Client: A leucine on this ankyrin repeat protein from Vitrella brassicaformis sits where the heavy and light chains of an antibody Fv meet, touched by both. I want to understand what the surface around it asks of a binder.

The target is: MADEYEVVEALFKAAEKGECASVTQMIKTHGVAILDKRNDSGNTPFLAALDEVGAMQVMYDAYGPSILKQTDKLGRTAMHEAALLGKLAAVNQLLEWDPKLIDARDITDTAKRRTLTHRPLRAA

The starting Fv is: VH: QVQLVQSGAEVKKPGASVKVSCKASGYTFSRANISWVRQAPGQGLEWMGVILLGRLLFYAQKLQGRVTMTTDTSTSTAYMELRSLRSDDTAVYYCARLAKNRLDVWGQGTTVTVSS VL: DIQMTQSPSSLSASVGDRVTITCRASEDVSYYLSWYQQKPGKAPKLLIYAADILETGVPSRFSGSGSGTDFTLTISSLQPEDFATYYCQQLHTDITFGQGTKLEIK

Computed backbone of the complex, before any changes:
């Protein structure tokens, strides 16, 4: 049996790379509680997978809707982070799961600031 | 049978503004995600931006500062306004629904001509 | 911005031919790739999403494949109504379209 560090490291890599079959198999093998593990940055696998909506879907299906309440070390949910980082695919998927996430404090202000200030706004 | 029906053709002078409407039917508009895409004559498709749930905006960087996207839930209508028009803004403007991370339903297009 | 480059820019083919169009992303977009068909004077029509999933109502002669940076749209037996311009489109952090591939009758 691989030690816990190696299993957790592999899970984060699979989640970040969108390797959905690997994520599925790890959840089956180690149980859904592995999705509560955190990396060195304090992120869960779900929070680390914001570039990979397919992996997010696998984890959402296994863990259930409460995964949307997971927070990083700063208290930010996946919705806060996706909006801050301008990850349109992730934001769209999160809002399709729970439209009320748009009502979270500072979501619209965060996205407006990012949209207005990200990626050279020189000509505006 | 979701449909997006856009407002009619516009002819504008440089420096003016244009506001294109996109009326949705056949689904619940309060959950609507509407993207705007334009196409200059003989050219490819250019993404302009998207408004999610009538509130959360992602604009293409090239258009930031000149474009405003809004919705009116009471009329199930999305709007795109482009200001400070230039001749190279001449294009067909499309609205499209963003659902499950793809543009699955498109409006018929609105031709905007910018000329002196 | 993620650049999407289609190959070829145009091609001529006959009814019944097998046609392959490629799309390359400047960055890894995983499988978040869609294909659209556009006929002159008409709005684009979604054909394929998530790289290989056929949209409802699209004929089975259309198929998609690929992941990461290299994607392919295939038409297995070209029909008269398939002469159009085809666009790929990524949706990772924003939306970018390829420049298009015009498919003409030979």
């Amino acid at each position: 049996m691989a030690d816990e560090y190696e299993v957790v490291e592999a899970l984060f890599k699979a989640a970040e790379k969108g390797e959905c079959a690997s994520v599925t198999q790890m959840i089956k093998t180690h149980g859904v509680a592995i999705l509560d593990k955190r990396n060195d940055s304090g992120n869960t696998p779900f929070l680390a997978a914001l570039d990979e909506v397919g992996a997010m879907q696998v984890m959402y299906d296994a863990y259930g809707p409460s995964i949307l309440k997971q927070t990083d070390k700063l208290g930010r949910t996946a919705m806060h982070e996706a909006a801050l980082l301008g990850k349109l695919a992730a934001v769209n998927q999160l809002l399709e799961w729970d439209p009320k996430l748009i009502d979270a404090r500072d979501i619209t202000d965060t996205a407006k600031r990012r949209t207005l200030t990200h990626r050279p706004l020189r000509a505006a | 049978q979701v449909q997006l029906v856009q407002s009619g053709a516009e002819v504008k002078k440089p420096g003016a503004s244009v506001k294109v409407s996109c009326k949705a039917s056949g689904y619940t508009f309060s959950r609507a995600n509407i993207s705007w895409v334009r196409q200059a004559p003989g050219q490819g498709l250019e993404w302009m931006g998207v408004i999610l749930l009538g509130r959360l905006l992602f604009y293409a960087q090239k258009l930031q500062g000149r474009v405003t996207m809004t919705t009116d839930t009471s009329t199930s209508t999305a709007y795109m306004e482009l200001r400070s028009l230039r001749s190279d803004d001449t294009a067909v403007y499309y609205c499209a629904r963003l659902a499950k991370n793809r543009l699955d339903v498109w409006g018929q297009g609105t031709t905007v001509t910018v000329s002196s | 911005d993620i650049q999407m480059t289609q190959s070829p820019s145009s091609l001529s083919a006959s009814v019944g031919d097998r046609v392959t169009i490629t799309c390359r992303a400047s960055e890894d977009v995983s499988y978040y790739l869609s294909w659209y068909q556009q006929k002159p004077g008409k709005a684009p029509k979604l054909l394929i999403y998530a790289a290989d999933i056929l949209e409802t109502g699209v004929p089975s002669r259309f198929s998609g494949s690929g992941s990461g940076t290299d994607f392919t749209l295939t038409i297995s037996s070209l029909q008269p109504e398939d002469f159009a311009t085809y666009y790929c489109q990524q949706l990772h952090t924003d939306i970018t379209f390829g420049q298009g591939t015009k498919l003409e009758i030979k």

Consultant: That is Leu88. Target residues go unprefixed, while H: and L: mark the heavy and light chains, each numbered sequentially. Every structure and binding change here is a computational prediction rather than an observation.

Client: In CDR-L3, L:Leu91 rests against Leu88 and Ala89. What does tryptophan in place of L:Leu91 do?

Consultant: It is predicted to be harmful. The ring touches the same residues, but H:Asn101 loses its packing against Ala89 and its contacts with Asn92. The extra bulk probably disturbs neighbouring CDR-H3. The starting Fv remains the incumbent, our best design so far.

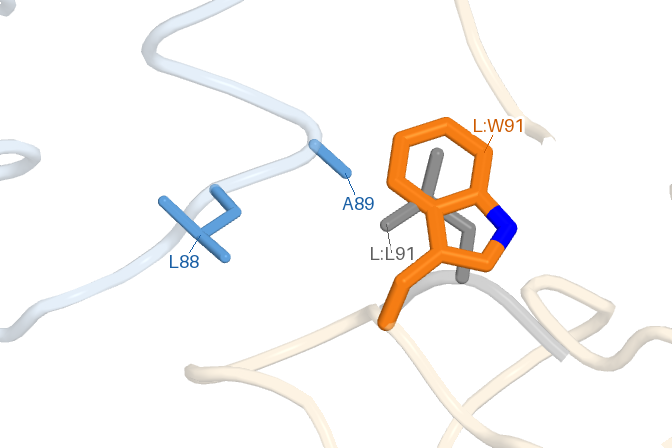
Tryptophan in place of L:Leu91 beside Leu88 and Ala89, with the old side chain gray, the new one orange and target residues blue. Dashes in these pictures mark polar contacts in a single prediction; the description keeps to bonds found in a majority of the models.

Client: And lysine in place of L:Thr93, which lies against Lys87?

Consultant: Predicted binding is reduced. The new lysine only grazes Gly86, and L:His92 loses its hydrogen bond to the Asp51 backbone. A positive charge may be unwelcome beside Lys87.

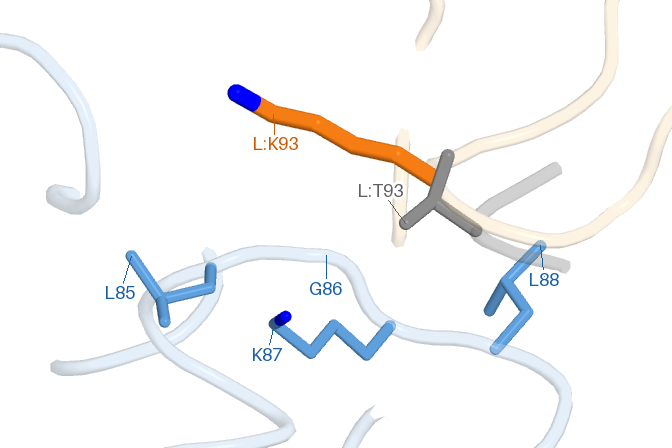
Lysine in place of L:Thr93, near Gly86, Lys87 and Leu88.

Client: Consider glycine in place of H:Leu52, threonine in place of L:Ser30, leucine in place of L:Tyr32 and valine in place of L:Leu91. Both original leucines touch Leu88, while the serine and tyrosine hydrogen-bond to Glu52.

Consultant: Together they are predicted to be severely damaging, and no reliable binding geometry emerges. Stripping away hydrophobic bulk and hydrogen bonds at once may be too much, though no single mutation can be blamed.

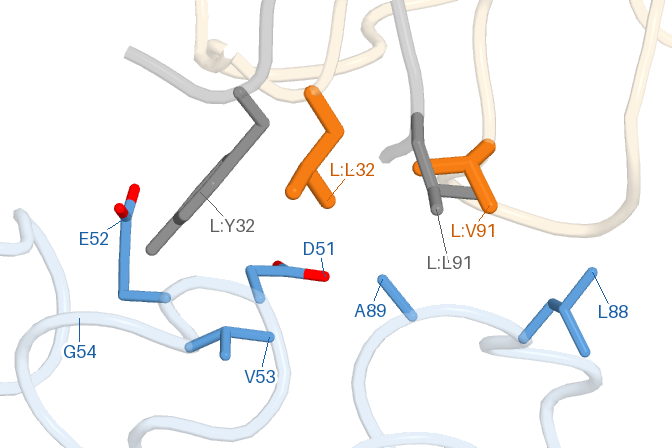
Leucine in place of L:Tyr32 and valine in place of L:Leu91, with Glu52, Val53, Leu88 and Ala89.

Client: What about isoleucine in place of L:Leu91, at that same contact with Leu88 and Ala89?

Consultant: The modelled interaction gets stronger, making this the incumbent. Isoleucine still meets Leu88, and its backbone now hydrogen-bonds to the backbone of Ala89. Branching nearer the main chain may settle the loop without tryptophan's bulk.

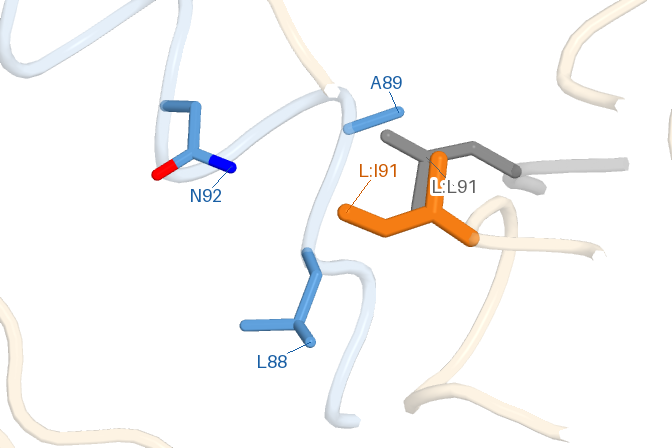
Isoleucine in place of L:Leu91, beside Leu88, Ala89 and Asn92.

Client: Next come serine in place of H:Arg31, isoleucine in place of H:Leu56, tryptophan in place of H:Tyr59 and leucine in place of L:Ile95. The originals touch Pro99, Ile102, nothing consistently, and Leu88, respectively.

Consultant: This design is expected to reduce affinity sharply. H:Ile56 reaches Ile102 and Ile107, H:Trp59 meets Arg114 and Thr115, and L:Leu95 keeps Leu88. However, the Pro99 contact goes, the Fv shifts, and CDR-L3 loses backbone bonds to Gly86 and Ala89. Those losses plausibly outweigh the added packing.

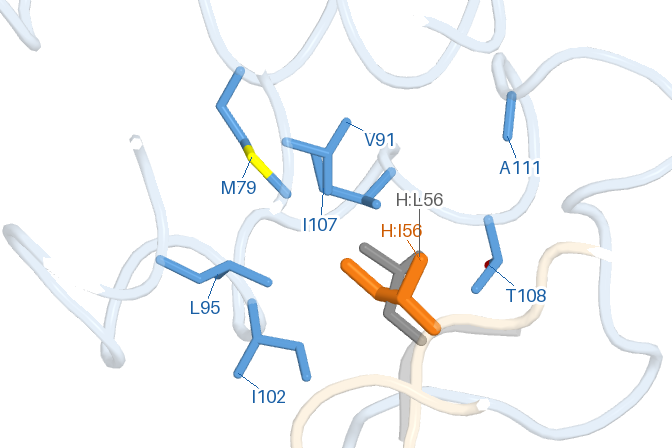
Isoleucine in place of H:Leu56, near Ile102, Ile107 and Thr108.

Client: Suppose we put valine in place of each of H:Leu52, H:Arg55 and H:Phe58, plus tyrosine in place of L:Ile95. The leucine touches Leu95, the arginine forms a salt bridge with Asp103, and the others contact Leu88.

Consultant: Predicted binding is greatly reduced, with no dependable placement of the Fv. Short valines may fail to reach across from CDR-H2, and tyrosine may crowd Leu88, but both ideas are conjecture.

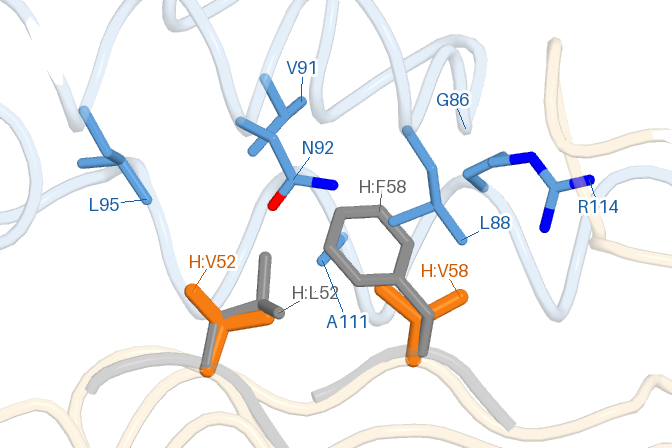
Valine in place of H:Phe58 and of H:Leu52, overlaid on the incumbent's pose near Leu88, Val91 and Leu95.

Client: Another design has lysine in place of H:Leu52, tyrosine in place of H:Leu53, phenylalanine in place of H:Leu56 and tryptophan in place of L:Tyr31. Those leucines cover Leu95, Pro99 and Ile102, while L:Tyr31 brushes Gly54.

Consultant: The combination is predicted to be very harmful, and its structure is too uncertain to assign contacts. A charge and larger rings probably suit this nonpolar patch less well than leucines do.

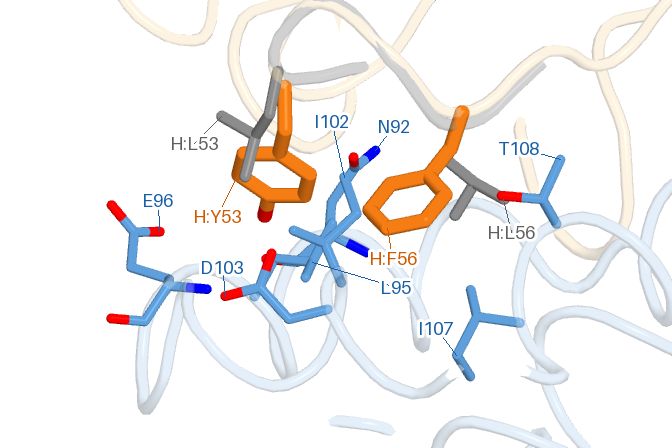
Phenylalanine in place of H:Leu56 and tyrosine in place of H:Leu53, overlaid on the incumbent's pose near Leu95 and Ile102.

Client: How about glycine in place of H:Leu52, tyrosine in place of H:Phe58, leucine in place of L:Asp94 and glutamine in place of L:Ile95? The aspartate has a backbone bond to Gly86 and a salt bridge to Arg114; the others cover Leu88 and Leu95.

Consultant: The modelled interaction gets much weaker, and no trustworthy pose appears. Lost hydrophobic cover over the target's leucines is a possible cause, but the individual effects are entangled.

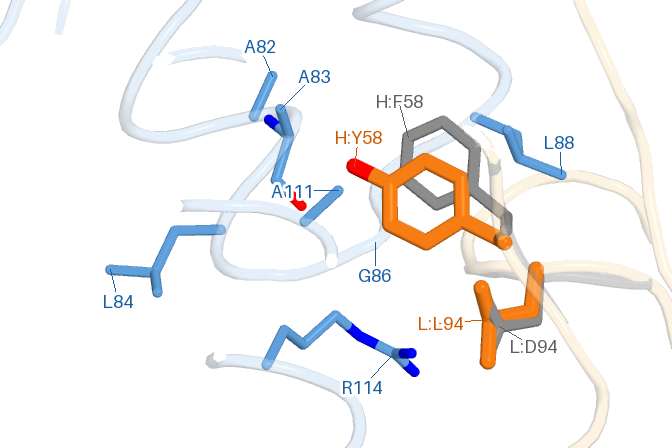
Tyrosine in place of H:Phe58 and leucine in place of L:Asp94, overlaid on the incumbent's pose near Gly86, Leu88 and Arg114.

Client: And leucine in place of L:Asp94 alone, where the aspartate engages Gly86 and Arg114?

Consultant: That is predicted to be advantageous and is carried forward. Leucine keeps the backbone bond and also lies against Gly86, although the salt bridge and the H:Arg31 contact with Pro99 disappear. Glycine leaves its backbone exposed, and covering it may be worth more than the charge pair. A useful mutation can thus be hidden inside an unfavorable combination.

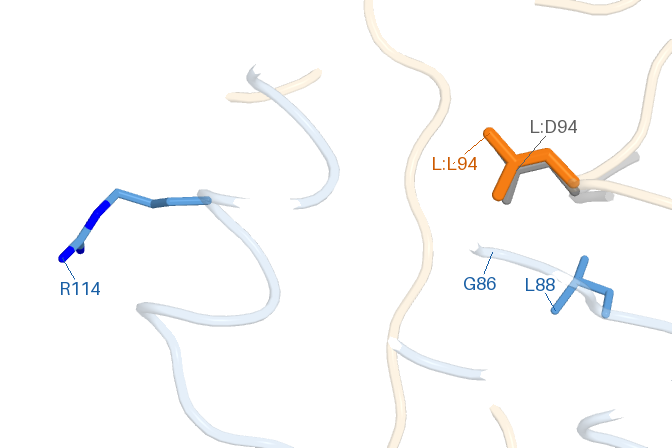
Leucine in place of L:Asp94, with Gly86, Leu88 and Arg114.

Client: H:Leu56 now touches Ile102, Ile107 and Thr108. What happens with glycine in place of H:Leu56?

Consultant: It is expected to reduce affinity. Glycine makes no lasting contact, and neighbouring H:Leu57 loses its backbone bond to Arg113. The leucine probably both covers this patch and steadies the loop.

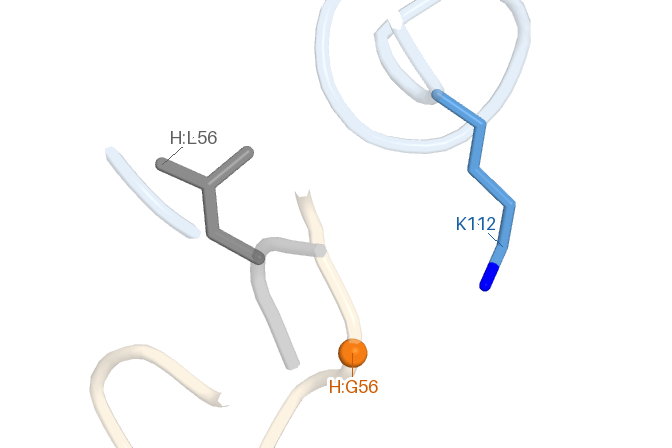
Glycine in place of H:Leu56 near Lys112, with the earlier binder overlaid on the new pose.

Client: Take threonine in place of H:Ser30, histidine in place of L:Tyr32, aspartate in place of L:His92 and glycine in place of L:Leu94. The serine has no regular partner, the tyrosine touches Val53 and Ala89, L:His92 bonds to Asp51, and the leucine covers Gly86.

Consultant: This set is predicted to be highly damaging. H:Thr30 stays unengaged, L:His32 lacks tyrosine's bond to Val53, and L:Gly94 keeps only its backbone bond. L:Asp92 pairs with Lys87 but sits near Asp51, and the altered pose puts L:Asp28 near Glu52. Repulsion along this acidic edge may contribute.

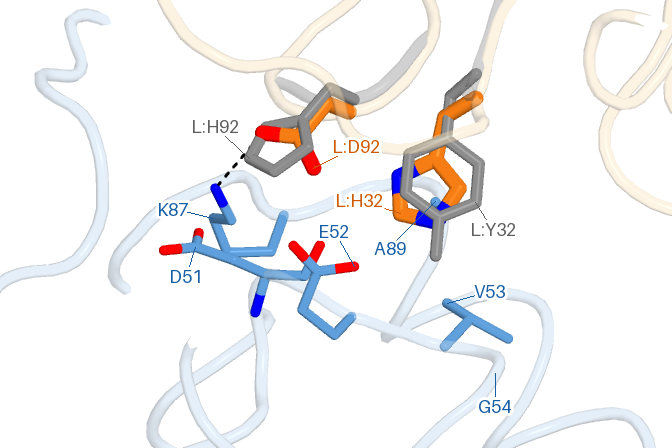
Aspartate in place of L:His92 and histidine in place of L:Tyr32, near Asp51, Glu52, Val53 and Lys87.

Client: Within CDR-H2, what of phenylalanine in place of H:Leu52, aspartate in place of both H:Leu53 and H:Arg55, and tyrosine in place of H:Phe58? Their current partners include Leu95, Pro99, Asp103 and Leu88, respectively.

Consultant: Predicted binding is reduced by a wide margin. H:Phe52 spans Leu88, Val91 and Leu95, and H:Tyr58 bonds to the Ala83 backbone, but the aspartates hardly engage and the Fv moves. Acids likely make poor partners for a hydrophobic patch bordered by Asp103, whose salt bridge is gone.

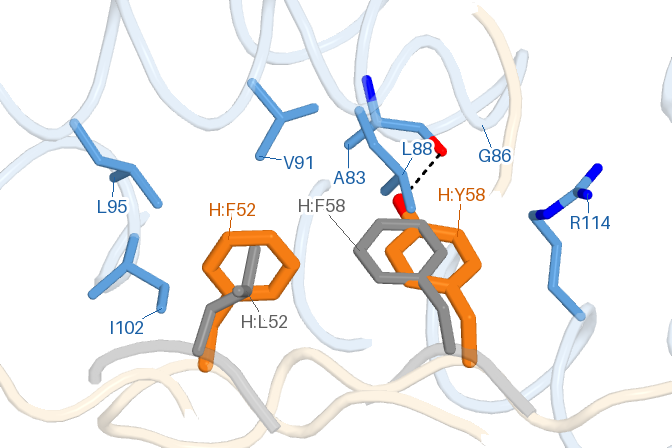
Tyrosine in place of H:Phe58 and phenylalanine in place of H:Leu52, with Ala83, Leu88, Val91 and Leu95.

Client: Now take asparagine in place of H:Lys100, glutamine in place of both H:Asn101 and L:Tyr32, and leucine in place of L:His92. The lysine grazes Glu96, H:Asn101 bonds to Ala89 and Asn92, the tyrosine to Val53, and the histidine to Asp51.

Consultant: This design is expected to enhance affinity and becomes the incumbent. The H:Asn100 backbone bonds to Asn92 and Glu96, H:Gln101 holds Asn92 through both backbone and side chain, and H:Leu98 settles against it too. L:Gln32 touches Ala89, while L:Leu92 retains packing against Asp51 and a backbone bond to Leu88. A closer fit around Asn92 may outweigh the lost light-chain hydrogen bonds, but the credit belongs to the whole set.

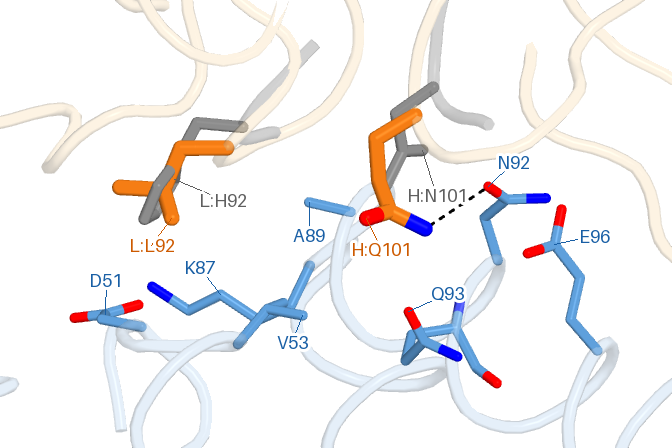
Leucine in place of L:His92 and glutamine in place of H:Asn101, near Asp51, Ala89 and Asn92.

Client: H:Val50 also touches Leu88. What does isoleucine in place of H:Val50 do?

Consultant: Predicted binding is essentially unchanged, so valine stays. Isoleucine keeps the contact, while H:Leu52 lets go of Leu95 and H:Phe58 of Val91. Any benefit from the added carbon may be offset by nudging its neighbours.

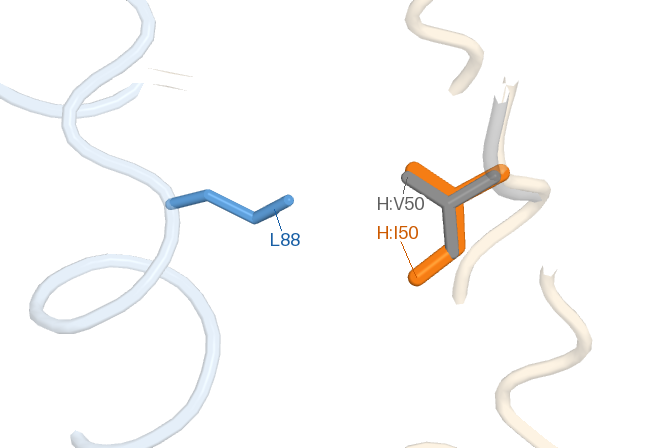
Isoleucine in place of H:Val50, beside Leu88.

Client: And isoleucine in place of L:Leu94, which covers Gly86 and bonds to its backbone?

Consultant: The modelled interaction gets weaker. Isoleucine only skims Gly86 and Leu88, and the bond to Gly86 is lost, although L:Thr93 gains one to Leu88. The branching that suits L:Ile91 seems to fit poorly here.

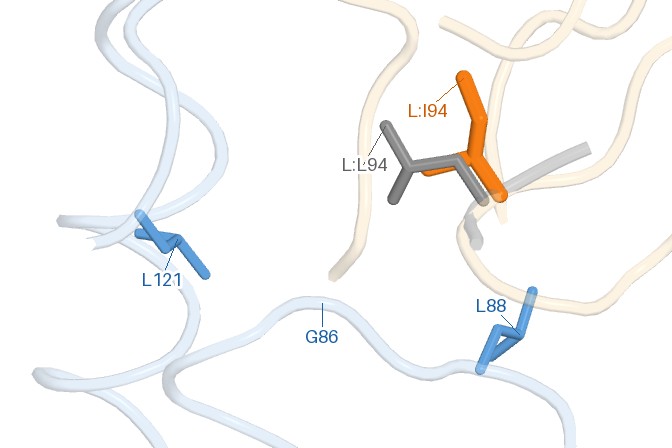
Isoleucine in place of L:Leu94, with Gly86, Leu88 and Leu121.

Client: In CDR-H3, H:Leu98 lies against Leu88 and Asn92. How does tyrosine in place of H:Leu98 fare?

Consultant: It is predicted to be strongly damaging. Tyrosine keeps both contacts and adds a bond to the Ala89 backbone, yet the Fv is displaced. CDR-H2 loses packing at Val91 and Leu95, and H:Asn100 loses its bond to Asn92. The ring may act as a wedge.

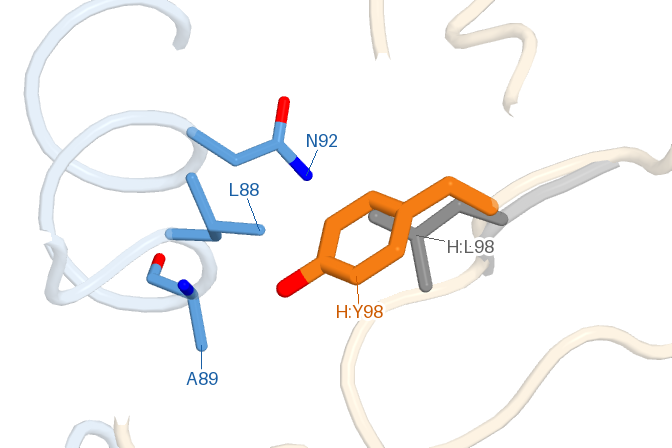
Tyrosine in place of H:Leu98 near Leu88, Ala89 and Asn92, with the earlier binder overlaid on the new pose.

Client: What about histidine in place of H:Asn100, whose backbone bonds to Asn92 and Glu96?

Consultant: Predicted binding is reduced. Histidine touches and hydrogen-bonds to Glu96, but both it and H:Gln101 lose their bonds to Asn92. Engaging Glu96 this way may draw the loop off a more valuable partner.

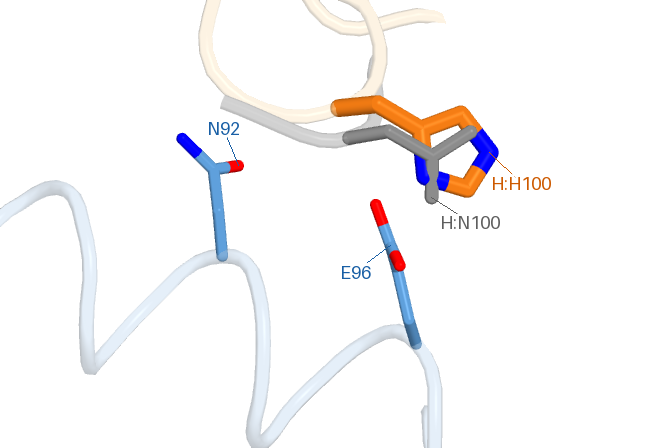
Histidine in place of H:Asn100, beside Asn92 and Glu96.

Client: Which design comes out best overall?

Consultant: It is the standing incumbent: VH: QVQLVQSGAEVKKPGASVKVSCKASGYTFSRANISWVRQAPGQGLEWMGVILLGRLLFYAQKLQGRVTMTTDTSTSTAYMELRSLRSDDTAVYYCARLANQRLDVWGQGTTVTVSS VL: DIQMTQSPSSLSASVGDRVTITCRASEDVSYQLSWYQQKPGKAPKLLIYAADILETGVPSRFSGSGSGTDFTLTISSLQPEDFATYYCQQILTLITFGQGTKLEIK

It carries H:Asn100, H:Gln101, L:Gln32, L:Ile91, L:Leu92 and L:Leu94. Predicted binding is greatly improved over the start, and the interface is modelled with confidence.

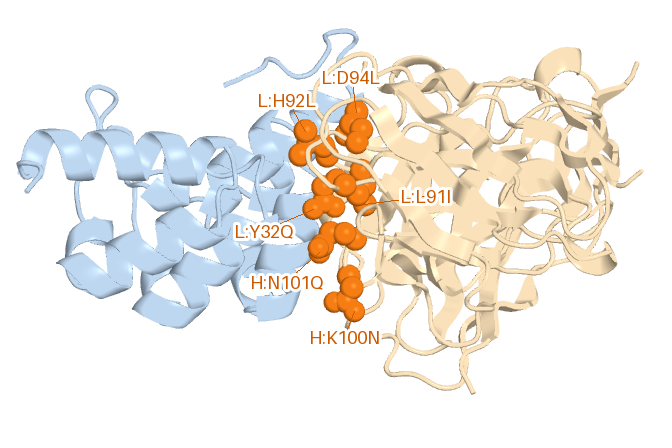
The whole final complex, with the target pale blue, the binder pale orange and side chains that differ from the start as orange spheres.

Client: So what does this target want from a binder?

Consultant: The predictions favor moderately sized aliphatic side chains around Leu88, namely H:Val50, H:Leu98, L:Ile91 and L:Ile95, alongside the ring of H:Phe58. They favor a CDR-L3 backbone bonded to Gly86, Leu88 and Ala89, where the exact shapes of L:Ile91 and L:Leu94 matter, and the amide residues H:Asn100 and H:Gln101 holding Asn92, largely through their backbones. Across Leu95, Pro99 and Ile102, they support keeping H:Leu52, H:Leu53 and H:Leu56, with positive H:Arg55 facing Asp103, though only H:Leu56 is examined alone.

They argue against large rings replacing L:Ile91 or H:Leu98, lysine beside Lys87, and glycine where a leucine covers the target. Less directly, they discourage acids near Asp51 or Asp103. An added contact rarely pays in these models if it disturbs the existing backbone bonds.